User: The target is a GatB/YqeY domain-containing protein, possibly a single domain of it, and the binder is an 88-residue helical minibinder. What chemical problem does this site pose?

Target sequence: MDLVQQLNDDLKDAMKKGEKEKLSIVRMLKAGMMNEKVKLGHDLSDSEAVEVVNREIKQHKDSIEQFTAGKRDDLVKEQTKELDILKKYAPKQLSPAEVKKVVEETAKQLGTKSKSDFGKLMGAVMGKLKGKADGNDVKKAVNDTLS

Starting binder: SERERLIKAVKKLLRRFKEMFKQVSEALRPGEKSFFEKFLKQAEEAVKEAEKATNEEDFRAFIDKVFSLLRRYKYYFNKFLDKYELKQ

Folding the sequences together gives this model.
């Protein structure tokens, strides 16, 4: 599905239903995509639009980490609500178990068995899972597979 | 430090609100534009005061002020855009 079109449709739907939090997030994403379009000088491809969504997700996760460390549970709660909505616009992410399976299959395919192969396996798996998996899950699975 | 990392995260969030404002500011009437500029300016000032704070109580108070202003900004921003987007 065209992510930009989905955002346009969801904007109209959220306005109609009075879904204020979803509306705010959709507007944030649309603004981010307009900024990226200006930066790149052309309309966004689907993959470029997905990268805008993933960047917002990463920034929210980073903020939650910092607000947790700062003992600002009120701010963590707000960011978590936004993050939950943002995740609906990202490609479905693989579970840790699914990531482990891909890592194990890739390691078999490449013949990587030892910790010296970390960079080779990590690079190959990250290429396969671009945008589909949490980087920490991938790193853990790679380390576990090569141990 | 934790203070420095929190300030950095807050500044990053504020920059994103300013960028969102920039994208729609040309569609706003001058009075509406001035209204939102006031909120963003007050939030920037509160961040600067948090950076200068010499005790934890003042630091938290200025961070609280930033988020209070940003919540009010989001509320009014969405209300204005509701009206604007319905007219289009």
């Amino acid at each position: 599905m065209d992510l930009v079109q989905q955002l346009n449709d969801d904007l109209k739907d959220a306005m109609k239903k009075g879904e204020k939090e979803k509306l705010s997030i959709v507007r944030m994403l649309k603004a981010g995509m307009m900024n990226e379009k200006v930066k790149l000088g052309h309309d966004l491809s689907d993959s470029e639009a997905v990268e805008v969504v993933n960047r917002e997700i990463k920034q929210h996760k980073d903020s939650i980490e910092q607000f947790t460390a700062g003992k600002r549970d009120d701010l963590v709660k707000e960011q978590t609500k936004e993050l939950d909505i943002l995740k609906k616009y990202a490609p479905k992410q693989l579970s840790p178990a699914e990531v482990k399976k891909v890592v194990e299959e890739t390691a078999k395919q490449l013949g990587t068995k030892s910790k010296s192969d970390f960079g080779k396996l990590m690079g190959a798996v990250m290429g396969k899972l671009k945008g589909k998996a949490d980087g920490n899950d991938v790193k853990k699975a790679v380390n576990d597979t090569l141990s | 430090s934790e203070r420095e990392r929190l300030i950095k995260a807050v500044k990053k969030l504020l920059r994103r609100f300013k960028e969102m404002f920039k994208q729609v500011s040309e569609a706003l009437r001058p009075g509406e534009k001035s209204f939102f500029e006031k909120f963003l300016k007050q939030a920037e000032e509160a961040v600067k005061e948090a950076e200068k704070a010499t005790n934890e109580e003042d630091f938290r108070a200025f961070i609280d002020k930033v988020f209070s202003l940003l919540r009010r900004y989001k509320y009014y921003f969405n209300k204005f855009l509701d009206k604007y987007e319905l007219k289009q």

Expert: The site is mostly helical and chemically mixed. The target's nonpolar L11, M15, M28, M34, F67 and L75 lie among charged residues such as R27, E56, R72 and E82. A binder has to cover the greasy patches without leaving nearby charges buried and unpaired. The structures and binding effects discussed here come from a prediction model, so they are plausible estimates rather than measurements.

User: Take the best design so far as the reference. What do K12L, E85W and L86I do to the starting binder?

Expert: Binder K12 rests against target Q59, E85 touches target L11 and M15 while pairing with R27, and L86 lies on M15. The combination is predicted to be harmful. No reliable pose emerges, so there are no new contacts to read. Tryptophan may be too bulky here, but the three mutations cannot be separated.

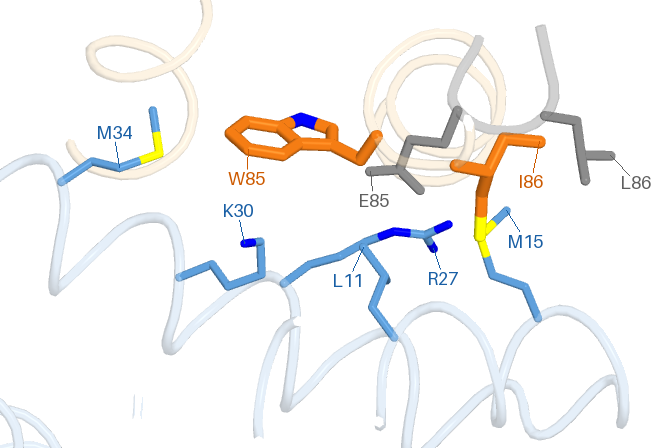
E85W and L86I near target L11, M15 and R27, with old side chains gray, new ones orange and target residues blue. The close-ups each come from a single predicted structure, whose polar contacts are dashed; the discussion ignores those that don't recur across predictions.

User: What about R5A?

Expert: R5, in the binder's first helix, lies against target Q66. Shortening it is predicted to be helpful. Alanine still touches Q66, binder K8 joins it there, and binder K12 gains a salt bridge to target D62, though a few contacts elsewhere drop out. A small side chain probably lets the helix settle more comfortably. This mutant becomes the reference.

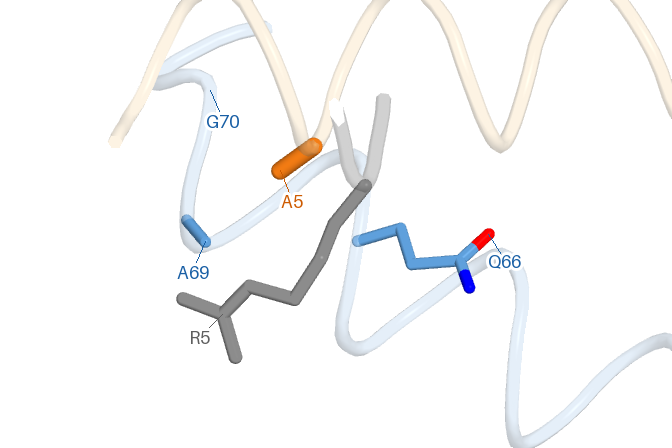
R5A beside target Q66, A69 and G70.

User: And A5D at that same position?

Expert: The binder's alanine contacts target Q66, and replacing it is predicted to be harmless, with no real gain or loss. Aspartate keeps that contact, while the new ones made by binder K8 and K12 disappear. The position seems to tolerate a short charged group. The reference keeps alanine.

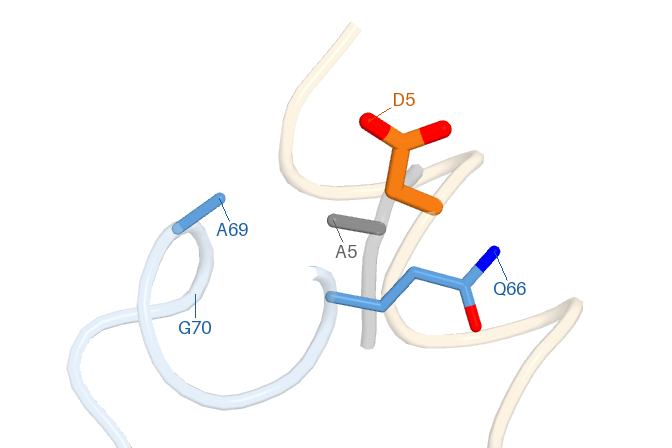
A5D with target Q66, A69 and G70.

User: How do L6V and K12N fare together?

Expert: Binder L6 sits on target F67 and R72, and K12 pairs with target D62. The double mutation is predicted to be helpful. Valine stays on target F67 and binder V10 now reaches it too, while N12 has no lasting partner. The D62 salt bridge appears dispensable, and a smaller residue at 6 may fit better, though neither change is isolated. Both carry forward.

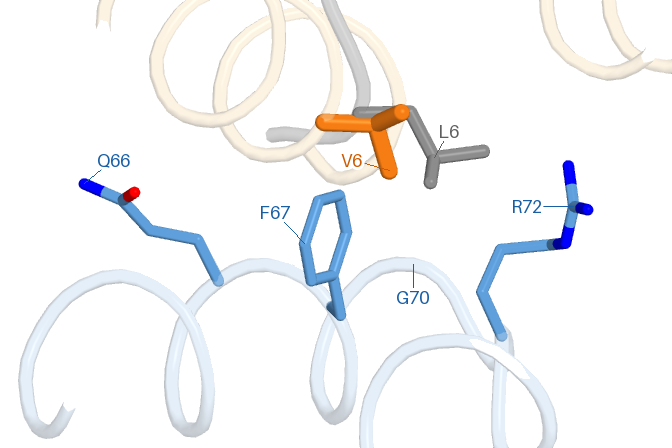
L6V near target F67, G70 and R72.

User: What happens with A9Y and Q23Y?

Expert: Binder A9 nestles against target S63, Q66 and F67, and Q23 against target A31 and M34. This pair is predicted to be very harmful. Y9 reaches target F67, L75 and E78, hydrogen bonding to the last, and Y23 touches only M34. The binder shifts, and its V6 and V10 leave target F67. Probably one or both rings are too large for the original seating. The reference stands.

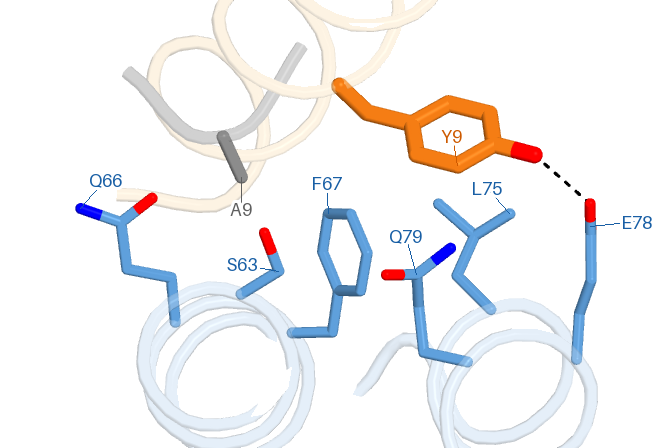
A9Y among target S63, Q66, F67, L75 and E78.

User: What does E85I do alone?

Expert: E85, in the binder's third helix, touches target L11 and M15 and forms a salt bridge with R27. Isoleucine is predicted to be harmless, leaving the design about level. It lies against target K30 instead, and contacts along the binder's first helix rearrange. New packing may offset the lost charge pair. E85 stays.

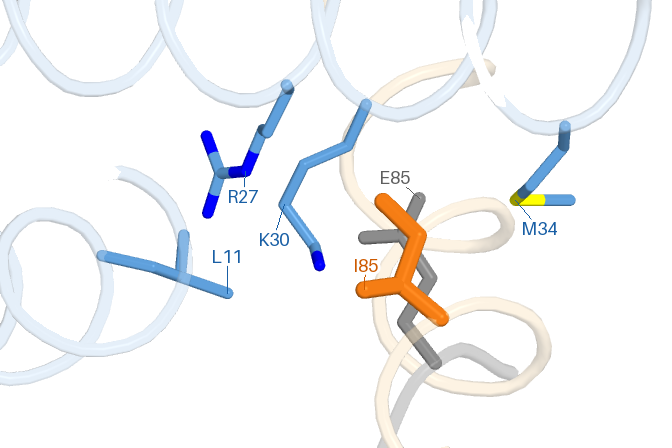
E85I near target L11, R27 and K30, with the old binder laid onto the new pose.

User: Suppose the mutant has E2P, A5S and R16Y.

Expert: Binder E2 touches target A69 and pairs with K71, A5 contacts target Q66, and R16 pairs with target E56. Together these are predicted to be harmful. Proline only grazes target A69 and G70, serine keeps Q66, and tyrosine lies on M28. Weaker contact at the helix start or an awkward ring at 16 could be responsible, but the cause is unresolved. None is kept.

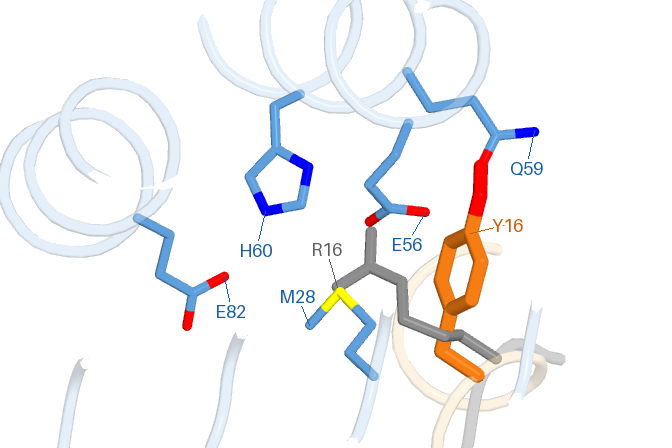
R16Y near target M28, E56 and H60.

User: And R60Y with E85T?

Expert: Binder R60 sits against the like-charged target R72, while E85 contacts target L11, M15 and R27. The mutant is predicted to be severely harmful, and it has no dependable pose. Since isoleucine is tolerated at 85, losing the R27 salt bridge is unlikely to be the whole explanation. The reference is unchanged.

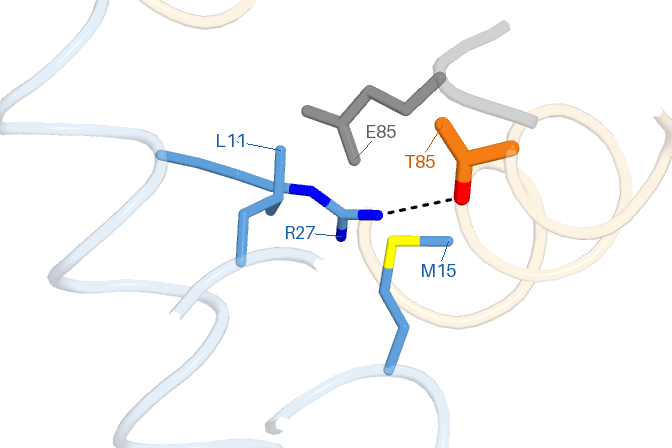
E85T with target L11, M15 and R27.

User: What about V24Y?

Expert: V24, in the binder's first helix, has no consistent contact with the target. Tyrosine here is predicted to be helpful. It brushes target M34, and neighboring binder Q23 gains packing against target N35. The longer side chain may extend the interface's edge, although such light contact explains the gain only partly. Y24 enters the reference.

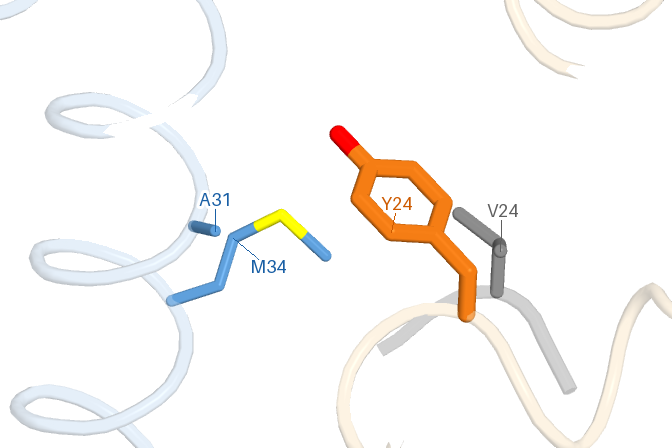
V24Y beside target A31 and M34.

User: How does the combination of E2I, Q23A and D64N do?

Expert: Binder E2 touches target A69 and pairs with K71, Q23 contacts target M34 and hydrogen bonds to N35, and D64 pairs with target R72. Despite removing these polar links, the set is predicted to be helpful. I2 lies on target G70 and K71. A23 fits against target A31 and M34, with a backbone hydrogen bond to N35, and N64 has no regular partner. Binder R16 gains contacts with target H60 and S63, and binder R60 no longer sits near the charge of target R72. Closer nonpolar packing may outweigh exposed salt bridges, but the credit belongs to the group. All three carry forward.

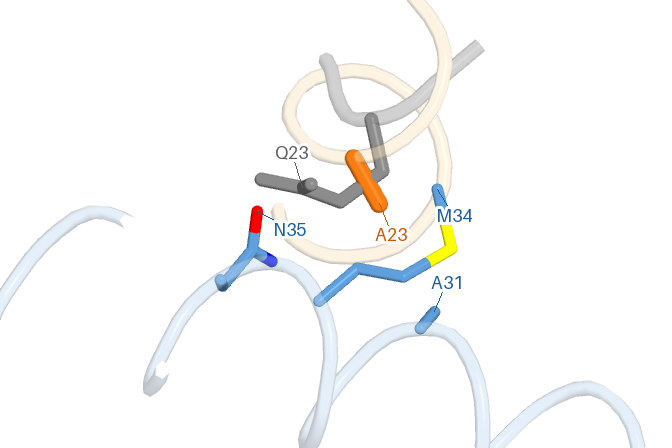
Q23A against target A31, M34 and N35.

User: What does R16Q do to that reference?

Expert: Binder R16 now hydrogen bonds to target H60, S63 and Q79 and pairs with E82. The swap is nevertheless predicted to be harmless, with essentially no change. Glutamine only skims target M28, E56 and H60. Perhaps the cost of stripping water from arginine cancels much of what its bonds provide. R16 remains.

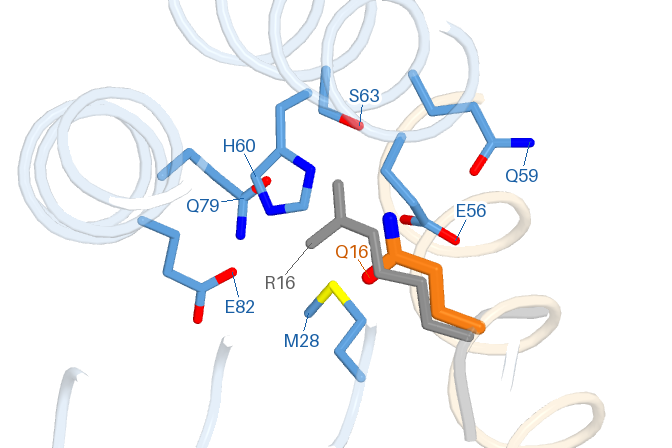
R16Q amid target E56, H60, S63, Q79 and E82.

User: And K74L?

Expert: K74, in the binder's third helix, makes only glancing contact with target S24. Leucine is predicted to be harmful. It finds no stable partner, and binder R16 loses its hydrogen bond to target S63. These contacts do not really explain the drop, though a greasy group may suit this polar setting poorly. Lysine stays.

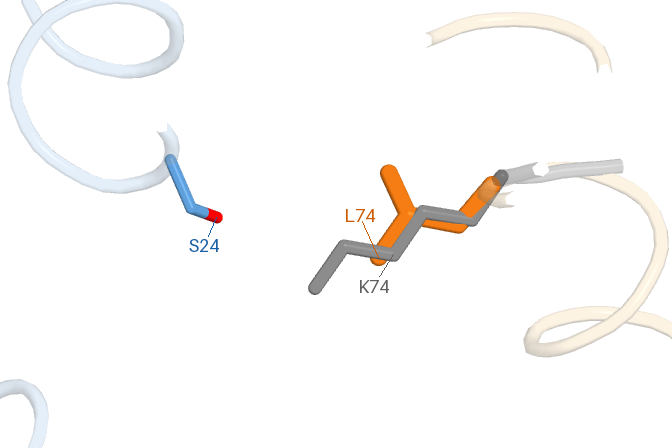
K74L near target S24.

User: What about A46V with N78D?

Expert: A46, in the binder's second helix, makes no sustained target contact, while N78 hydrogen bonds to target R27. The two are predicted to be harmless, making little difference. V46 remains uninvolved, and D78 forms a salt bridge with R27. That arginine already pairs with binder D82 and E85, so another acid may add little. Neither is adopted.

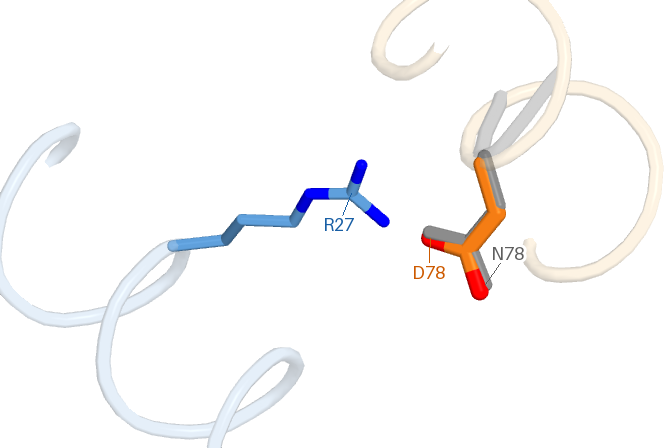
N78D beside target R27.

User: What if R16Q comes with A27K and S34A?

Expert: Binder R16 has its network with target H60, S63, Q79 and E82, whereas binder A27 and S34 have no persistent partners. This trio is predicted to be harmless, on a par with the reference. Q16 hydrogen bonds to target E56, K27 grazes target M34, and A34 stays out of the interface. Again the arginine's network looks replaceable. The reference holds.

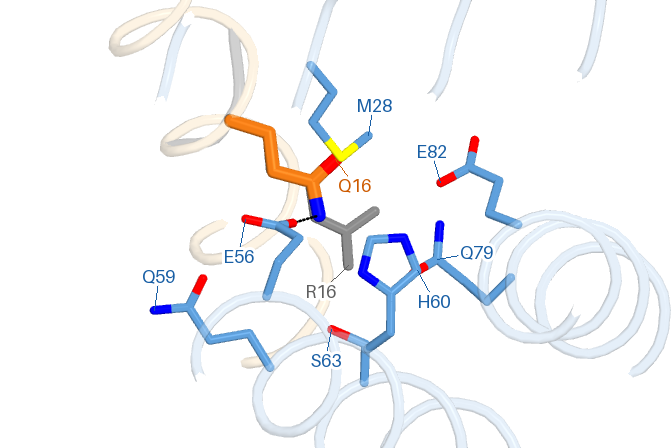
R16Q with target E56, H60, Q79 and E82.

User: How does E85K fare?

Expert: Binder E85 rests on target L11 and M15 and pairs with R27. Reversing its charge is predicted to be harmful. Lysine retains only the M15 contact. Because neutral isoleucine is tolerated in an earlier reference, repulsion from target R27 is a likelier cause than the missing salt bridge alone. Glutamate is retained.

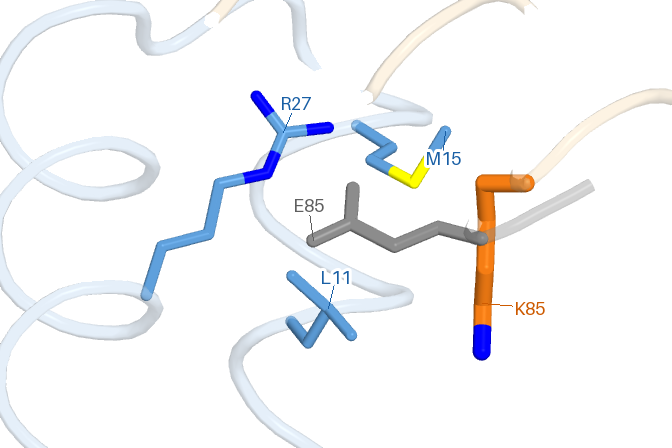
E85K near target L11, M15 and R27.

User: And E19T with N78Y?

Expert: Binder E19 makes a backbone hydrogen bond with target N35, and N78 hydrogen bonds to target R27. Changing both is predicted to be harmful. T19 preserves the backbone bond, while Y78 lies against target S24 and R27 and hydrogen bonds to S24 instead. The ring may crowd R27, or threonine may weaken the first helix, and this mutant cannot tell those apart. Neither is kept.

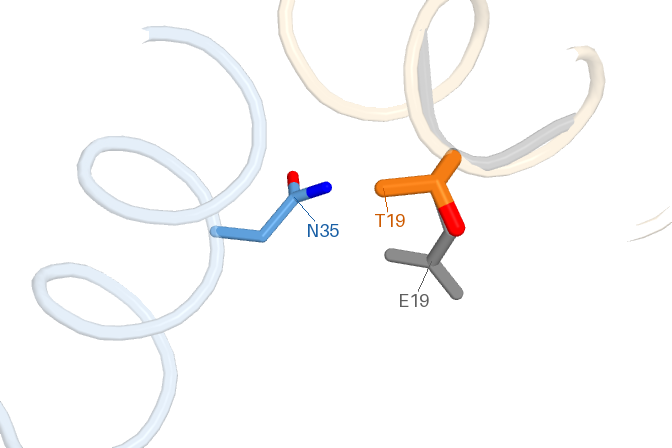
E19T beside target N35.

User: Which design comes out best overall?

Expert: It is the one carrying E2I, R5A, L6V, K12N, Q23A, V24Y and D64N. It is predicted to be far better than the start, and its interface is modelled with confidence.

Final binder: SIREAVIKAVKNLLRRFKEMFKAYSEALRPGEKSFFEKFLKQAEEAVKEAEKATNEEDFRAFINKVFSLLRRYKYYFNKFLDKYELKQ

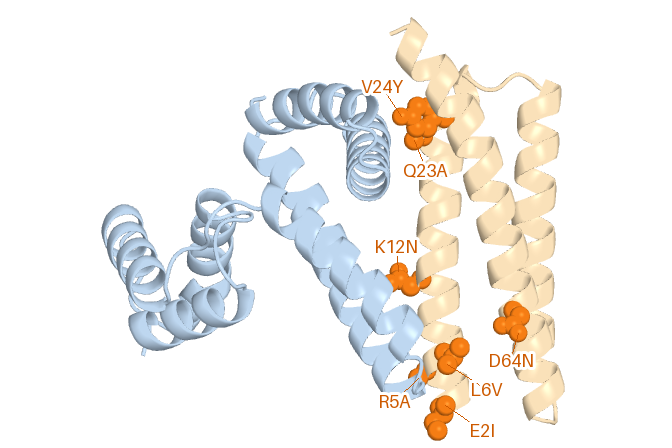
The whole final complex, with the target pale blue, the binder pale orange and side chains that differ from the start as orange spheres.

User: So what does this target want from a binder?

Expert: The predictions favor a first helix that lies close to the target through compact, mostly nonpolar side chains. Binder I2, A5, V6, A9 and L13 cover the stretch from target Q66 to K71, including F67. Further along, A23 fits against target A31 and M34, with Y24 beside M34. Position 5 does well with a short side chain, and 16 accepts arginine or glutamine.

On the third helix, the favored design places binder F67 on target L75 and L86 on target M15. It surrounds target R27 with L81, a small polar or acidic residue at 78, and the acids D82 and E85, although isoleucine can stand in at 85.

The predictions argue against a positive charge at binder 85 and leucine in place of K74. Aromatic rings at 9, 16, 23, 60, 78 and 85 deserve caution, though each appears only alongside other mutations. Overall, snug fit seems to matter more to predicted binding than additional salt bridges.